Design review of a minibinder against a Streptomyces DUF4982 domain-containing protein

The starting design is a 63-residue minibinder that lays its third strand alongside a strand of its target, a DUF4982 domain-containing protein from Streptomyces. All structures and outcomes here are computed, and none has been checked by experiment.

The target sequence, which may be one domain of the protein: MTVHVYTPGDSVRLLLNGRELPAATGTPERAMATFTVPYEPGELTATAGRNGEEIGRKTLATVGAPAAPRLVSDVDHLTTGRDDLAHVLVEVTDSHGHIVPDATLKVTFEIHGAGDLAAVGNGNPHNVDSFRQPRRHTWHGRALAVLRPAKRPGRLTLTAKAAGLRPASLTLPVGRA

The starting binder: MRTFLDIDDAEGYIDNNPDAIVRIEFGADAALDAVDEEAARRFPGRRYQIIYLDDRLYLELRR

Here is the predicted structure of the unmutated complex.
Amino acid sequence: MTVHVYTPGDSVRLLLNGRELPAATGTPERAMATFTVPYEPGELTATAGRNGEEIGRKTLATVGAPAAPRLVSDVDHLTTGRDDLAHVLVEVTDSHGHIVPDATLKVTFEIHGAGDLAAVGNGNPHNVDSFRQPRRHTWHGRALAVLRPAKRPGRLTLTAKAAGLRPASLTLPVGRA
Amino acid sequence: MRTFLDIDDAEGYIDNNPDAIVRIEFGADAALDAVDEEAARRFPGRRYQIIYLDDRLYLELRR
């Protein structure tokens, strides 16, 4: 991951979990330095300096590399009926379950059981446009699936997959209206 | 949230604590489809999610 650090000073240091990272171009020139930051959970600390003195410091939490999706439904169950929908947000997480908000990945959905996939999107309500195309790129580490129950009770399972990631599934019960 | 290594223990806990959120850890060789089949059999009518954490498969159950 490439990170640009802007500074009012004449120097910048970037530390990940206490380990100093080298700048891509040596010393900073004219208020900006560029760093390559590995995907490691922890703390990313930037310090700005002037004439050998620290003049600023900021710390951000970091996350690991994308490892798996996680599914977040707006409901705990569905009932048989055409207007009873579940909206399932797909979050991309690292191996420890931390959300990776800058991941851009194609998410493929598979659906099984008492229902179908009514729509897919990228978490933007205006981009819920085709239920015939179960693939969706994530935007800022998320995607949206809209589930519609069958007319019969049962269970409805949504599986999310992406290249290079472990799969995840969410199962919702479908009861009679 | 309480994590169990044994699905029988988790089932017994849920029977006595129906509103609990529980997580069941499976071994590194567990398959998602196999865990889903077991979850459907043991916890019919419940919402659940199957996820990976640290290369281990977990079954998470909530009401």

Binder Tyr48 and Ile50 pair through backbone hydrogen bonds with target Thr171 and Ser169. Along the same binder strand, Arg47 forms a salt bridge with target Asp76, Gln49 rests against target Leu71 and Leu170, and Tyr52 lies on target Arg166 and Pro167. In the following loop, Asp54 meets target Ser95 and His96, while Asp55 pairs with target Arg166. The binder's second helix adds Leu32 against target Pro167, and Asp36 and Ala40 against target Arg155.

The first variant is Asp54Leu, and the modelled interface deteriorates sharply. The aspartate has a backbone hydrogen bond with target Ser95 and also bonds to target His96. With leucine, the binder cannot be placed reliably. A leucine side chain cannot hydrogen-bond, and aspartate often stabilizes turns, so the edit may disturb both the polar contact and the shape of the loop.

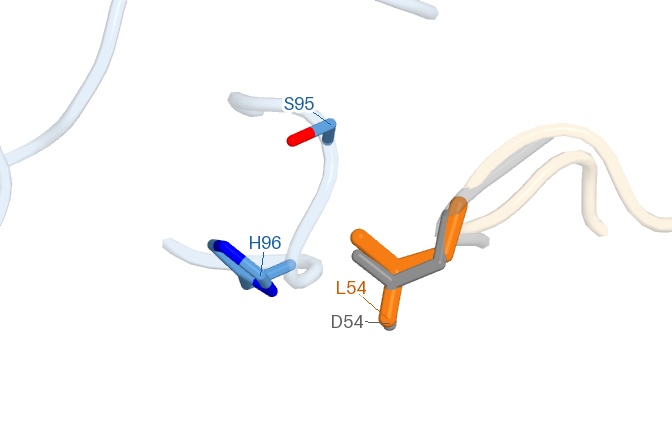
Asp54Leu is overlaid on the earlier pose beside target Ser95 and His96, with the old side chain gray, the new one orange and target residues blue. Throughout, dashed lines are the polar contacts of just the one model drawn; some don't hold up in repeat predictions, and the text doesn't count them.

Gln49Phe/Tyr52Asp/Asp54His also makes the modelled interface much worse, leaving no dependable pose. Phenylalanine cannot reproduce the glutamine's hydrogen bond to the backbone of target Leu71, aspartate lacks the ring that covers target Arg166 and Pro167, and the loop again loses Asp54. Any of these could be responsible.

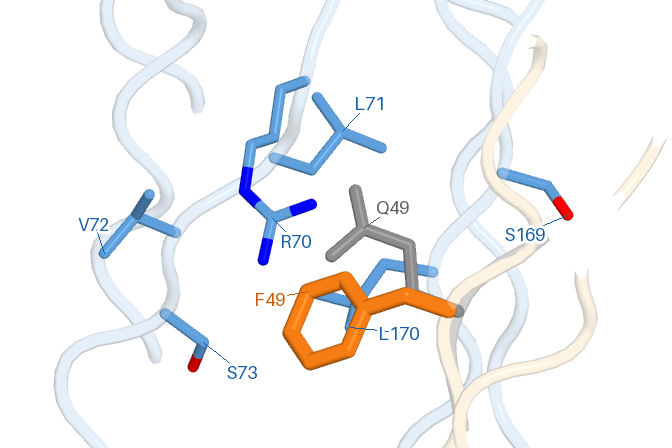
Gln49Phe is overlaid on the earlier pose near target Arg70, Leu71 and Leu170.

With Arg46Ala alone, the modelled interface improves. This binder loop position only grazes target Thr171 and Pro173 with either side chain, and the contacts change elsewhere. Binder Arg62 gains a salt bridge with target Asp76, while binder Arg47 loses its hydrogen bond to the backbone of target Val75 and its packing against target Leu172. Removing a long, charged side chain may let nearby arginines rearrange. The variant becomes the running best.

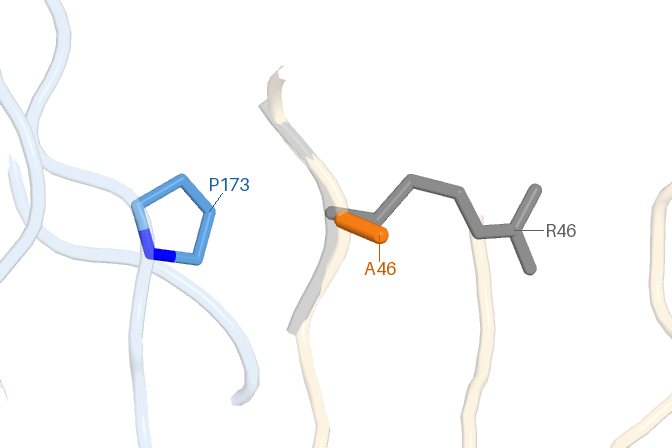
Arg46Ala is shown beside target Pro173.

Under Tyr48Phe/Leu53Glu/Asp54Ala, the modelled interface deteriorates severely, and the binder's placement becomes uncertain. Position 48 gives up the hydroxyl available for bonding to target Arg155, position 53 brings a charge to the edge of the target's Ser95 to Gly97 loop, and Asp54 is replaced. Since an Asp54 edit is damaging by itself, this says little about the other two.

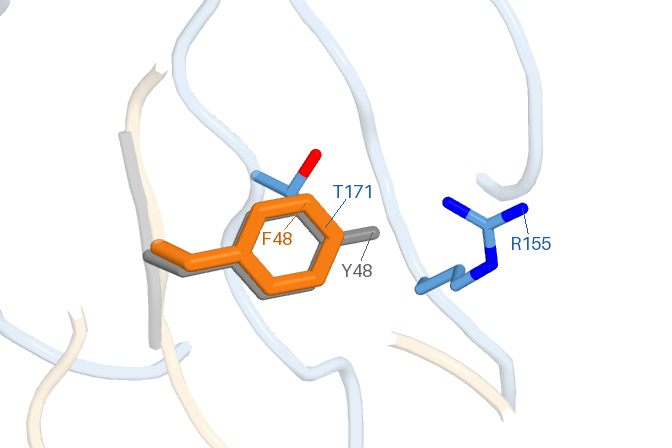
Tyr48Phe is overlaid on the earlier pose with target Arg155 and Thr171.

Leu32Phe/Gln49Lys/Ile50Val brings another large deterioration in the modelled interface, with no trustworthy pose to inspect. In the running best these positions meet target Pro167, Leu71 and Leu170, and Ser169, respectively. A lysine charge beside the target's leucines is a plausible cost, though it is not tested alone.

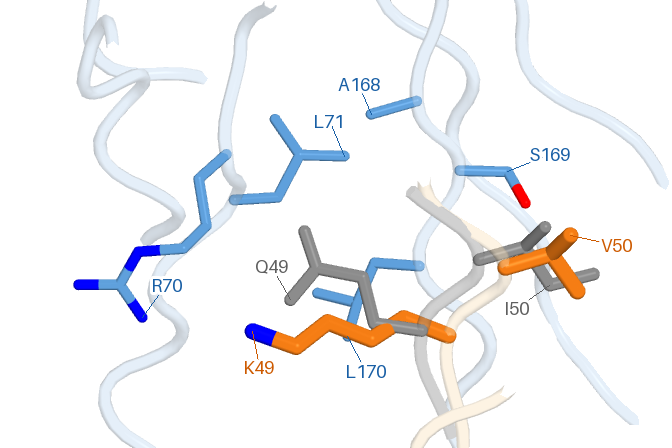
Gln49Lys and Ile50Val are overlaid on the earlier pose near target Leu71, Ser169 and Leu170.

The next variant is Arg47Met/Gln49Asn/Ile50Thr, and the modelled interface improves. Met47 gives up the salt bridge with target Asp76 but stays against that residue and reaches target Leu170 and Leu172, a nonpolar patch that should suit a flexible hydrophobic chain. The shorter Asn49 keeps contact with target Leu170 but lets go of Leu71. Thr50 retains the strand pairing with target Ser169 and adds a hydrogen bond to its backbone.

Elsewhere, binder Ala28 and Asp36 gain hydrogen bonds to target Arg166 and Thr171, respectively, while the bond from binder Tyr48 to target Arg155 and the salt bridge of binder Asp55 disappear. No single edit can take the credit, and all three join Arg46Ala in the running best.

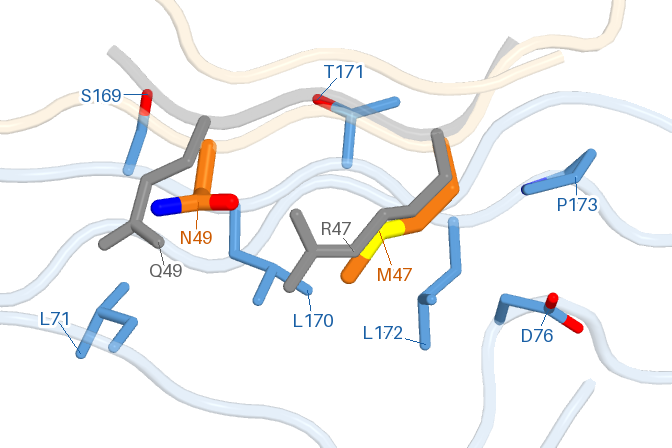
Arg47Met and Gln49Asn are shown among target Leu71, Asp76, Leu170 and Leu172.

Asp8Gln/Asp15Asn/Leu32Phe leaves the modelled interface essentially unchanged. Positions 8 and 15, on the first helix, make no lasting contact with the target. Phe32 keeps the leucine's contacts with target Pro167 and Ala168 and extends to Ser169. Binder Asn49 gains a bond to target Leu71 and the Asp55 salt bridge returns, but the new bonds from binder Ala28 and Asp36 are lost. The gains and losses may cancel, and the edits are not kept.

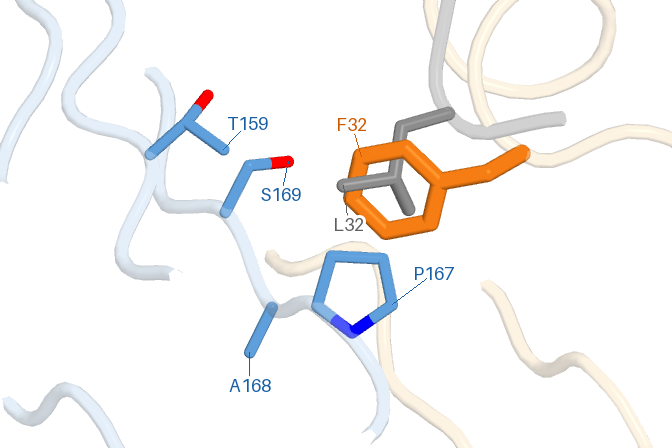
Leu32Phe is shown with target Thr159, Pro167, Ala168 and Ser169.

With Leu32Gly/Met47Val/Tyr48Gln, the modelled interface deteriorates greatly and no convincing pose remains. Each edit shrinks a packing side chain: Leu32 over target Pro167 and Ala168, Met47 over target Leu170 and Leu172, and Tyr48 over target Thr171. Lost surface is a likely cause, and glycine may also loosen the helix.

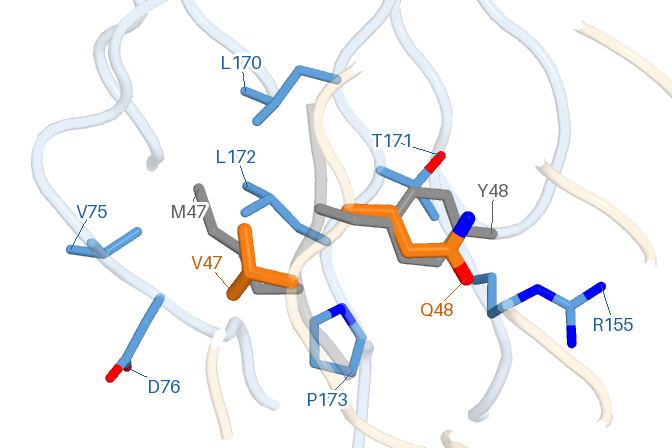
Met47Val and Tyr48Gln are shown near target Asp76, Arg155, Thr171 and Leu172.

Asp29Tyr/Tyr48Phe/Thr50Gln gives a far poorer modelled interface. The binder adopts a different pose, in which positions 48 and 50 leave their strand partners, target Thr171 and Ser169, for target Gly123 and Phe131. Loop position 29 has no stable contact before or after. The new packing appears to be a poor substitute for strand pairing, although it is unclear which edit causes the move.

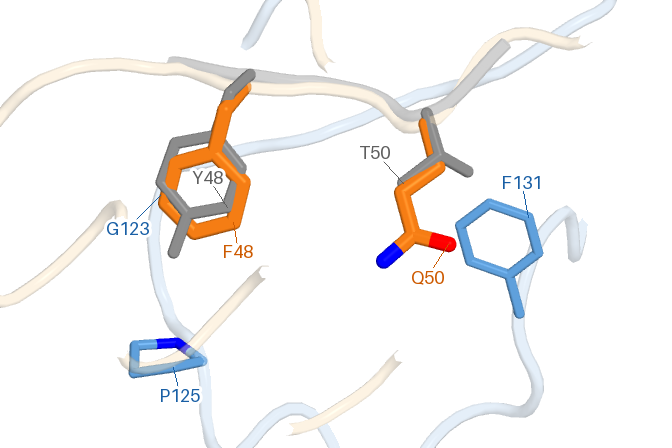
Tyr48Phe and Thr50Gln are shown near target Gly123, Pro125 and Phe131, with the earlier binder overlaid on the variant's pose.

After Ala46Arg/Met47Arg/Tyr52Asp, the modelled interface deteriorates steeply, and the binder has no well-defined position. The variant restores two starting arginines and removes the ring lying against target Ala67, Ala68 and Arg166. The starting design docks with both arginines present, so suspicion falls on Tyr52Asp, though this is only an inference.

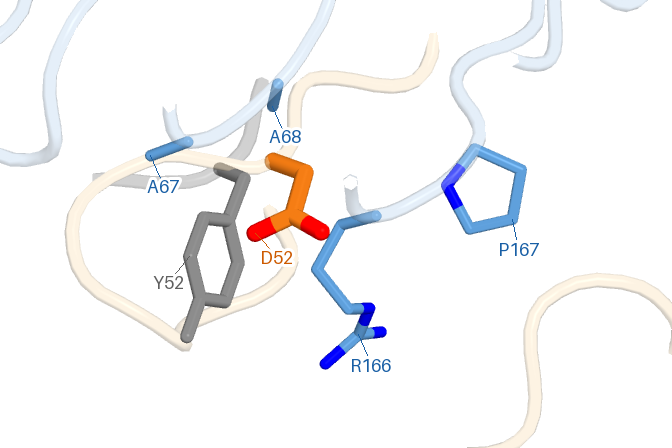
Tyr52Asp is overlaid on the earlier pose with target Ala67, Ala68, Arg166 and Pro167.

For Ala28Trp/Tyr48Leu/Leu57Tyr, the modelled interface deteriorates, though less drastically. Leu48 preserves both the backbone pairing and the packing with target Thr171, so neither strictly requires a ring. Trp28 only brushes target Arg166, to which the alanine's backbone was bonded. Tyr57, on the fourth strand, now lies against that arginine and bonds to the backbone of target Pro167. Meanwhile, binder Asp36 trades its links to target Arg155 and Thr171 for one to Ser169. The added contacts bring no net benefit, and the running best stands.

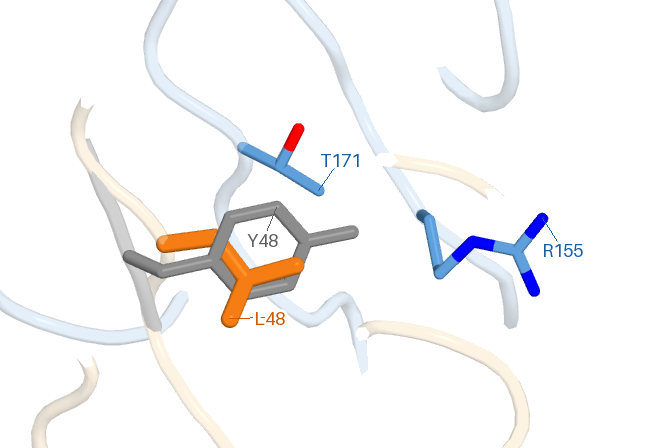
Tyr48Leu is shown beside target Arg155 and Thr171.

Glu25Asp/Leu32Phe/Ile51Phe improves the modelled interface. Phe32 again spreads across target Pro167, Ala168 and Ser169. Phe51, on the pairing strand, comes into light contact with target Pro167 and Ala168, where isoleucine had no regular partner, and position 25 on the second strand stays out of the interface. Binder Asn49 gains the bond to the backbone of target Leu71, and binder Tyr52 returns to target Pro167. Binder Asp36 switches from target Arg155 and Thr171 to Ser169, and binder Ala28 loses its bond.

Leu32Phe also appears in a neutral variant and a much poorer one, so the gain belongs to this combination. All three edits are carried into the running best.

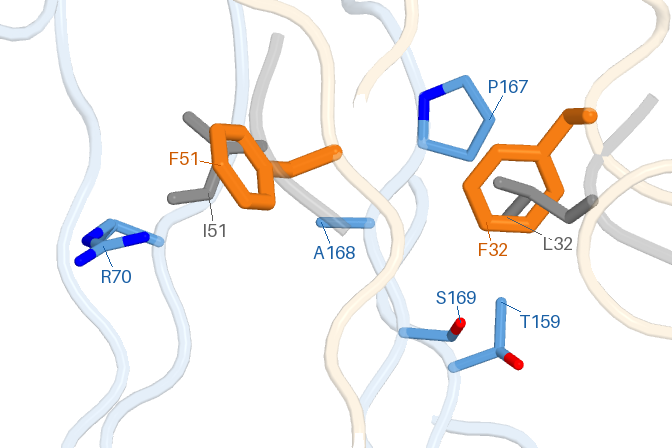
Leu32Phe and Ile51Phe are shown with target Arg70, Pro167, Ala168 and Ser169.

With Tyr52Gln/Leu53Phe/Asp54Pro, the modelled interface deteriorates heavily, and the docking becomes unreliable. The edits take the ring away from target Arg166 and Pro167, enlarge the residue against target His96, and replace the aspartate that bonds to target Ser95 and His96. Proline has no backbone amide hydrogen and restricts the chain, so it may also distort the loop.

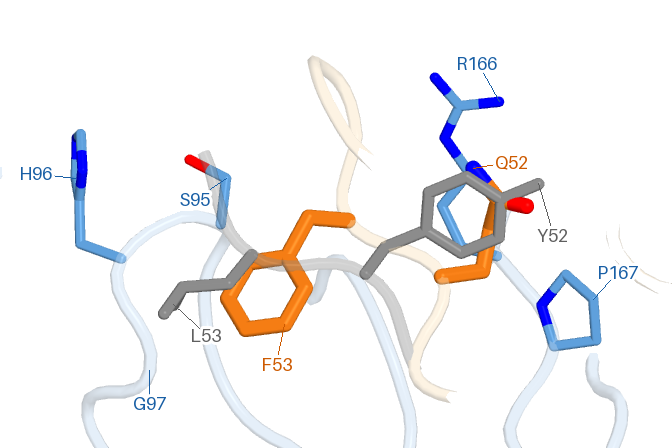
Leu53Phe and Tyr52Gln are overlaid on the earlier pose near target His96, Arg166 and Pro167.

Leu59Val makes no appreciable difference to the modelled interface. Neither side chain at this fourth-strand position has a persistent target contact, which fits the neutral result. The running best keeps leucine.

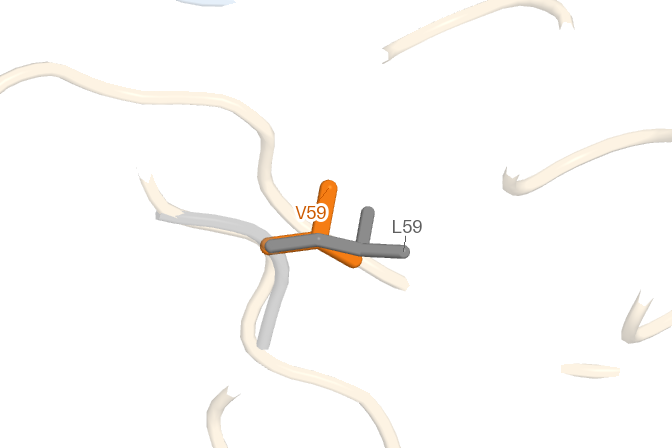
Leu59Val is shown with no target residue close enough to draw.

Glu60Gln, on its own, causes the modelled interface to deteriorate sharply. The pose shifts and binder Ala40 comes away from target Arg155, yet neither glutamate nor glutamine holds a steady target contact here, so direct contacts do not explain the result. Glu60 does pair with target Arg70 in the starting design, and its charge may still help orient the binder.

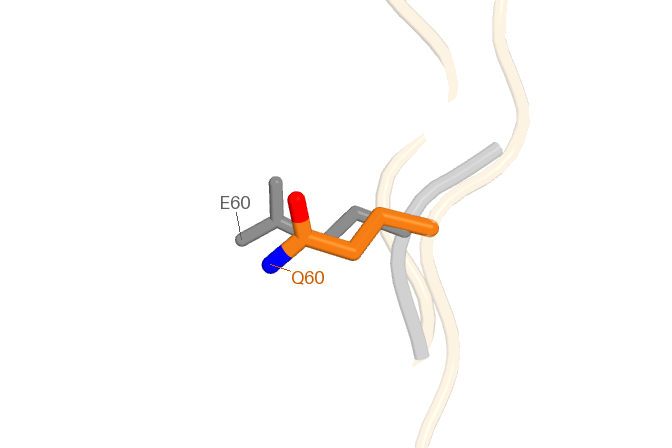
Glu60Gln is shown without target residues, as none lies within drawing range.

Ile7Leu/Ala30Asp/Asn49Tyr leaves the modelled interface much worse. Positions 7 and 30 remain out of regular contact with the target. Position 49 loses its bond to the backbone of target Leu71, and in a different pose the tyrosine lies among target Leu89, Asn122, Ala143 and Leu144. The ring may be too large for the original site.

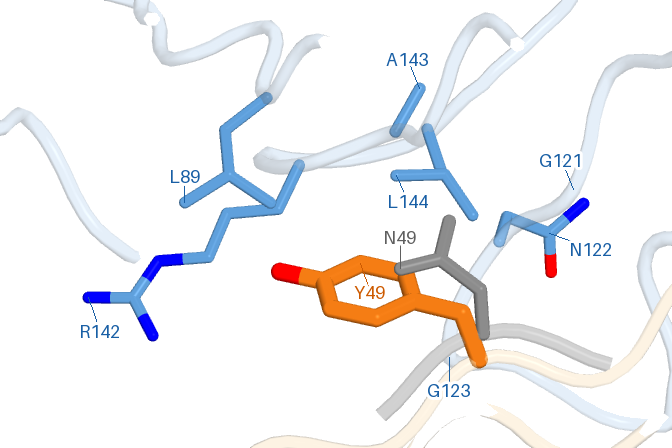
Asn49Tyr is shown among target Leu89, Asn122, Ala143 and Leu144, with the earlier binder overlaid on the variant's pose.

With Ile21Thr/Asn49Ala/Leu57Pro, the modelled interface deteriorates severely and no credible placement emerges. Alanine lacks the amide that reaches target Leu71. Ile21 and Leu57 have no settled target contacts, but both lie in binder strands, where a more polar residue or a proline could weaken the fold.

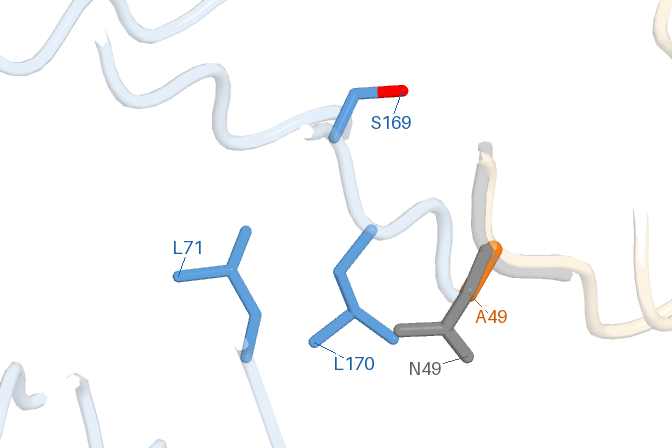
Asn49Ala is overlaid on the earlier pose with target Leu71, Ser169 and Leu170.

The best design overall carries Glu25Asp/Leu32Phe/Arg46Ala/Arg47Met/Gln49Asn/Ile50Thr/Ile51Phe. Its interface is confidently predicted and, as modelled, far better than that of the start.

Its sequence: MRTFLDIDDAEGYIDNNPDAIVRIDFGADAAFDAVDEEAARRFPGAMYNTFYLDDRLYLELRR

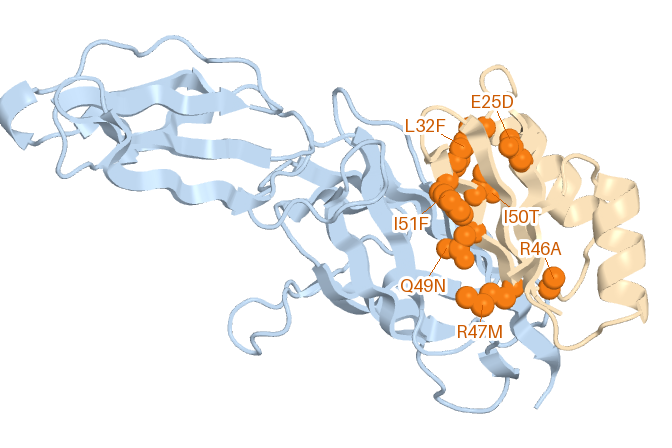
The whole final complex is shown with the target pale blue, the binder pale orange and the side chains that differ from the start as orange spheres.

The predictions favor a binder whose strand pairs with target Thr171 and Ser169 through positions 48 and 50, with tyrosine at 48 and a beta-branched residue such as threonine at 50. Around that pairing they favor a flexible hydrophobe at 47 toward target Leu172, an amide at 49 for the backbone of target Leu71, and an aromatic ring at 52 over target Arg166 and Pro167. Leu53 and Asp54 hold the target's Ser95 and His96 loop. The helix contributes a large hydrophobe at 32 over target Pro167 to Ser169, a hydrogen-bonding Asp36, and a small Ala40 against target Arg155. Binder Asp55 and Arg62 complement the charges of target Arg166 and Asp76.

Single edits support alanine over arginine at 46 and the retention of Asp54 and Glu60, while the other preferences rest on combined edits and modelled contacts. With that caution, the predictions disfavor aromatic, charged or very small residues at 49, removing the ring at 52, shrinking the packing residues at 32, 47 and 48 together, and placing proline in the contact loop or the strand that follows it.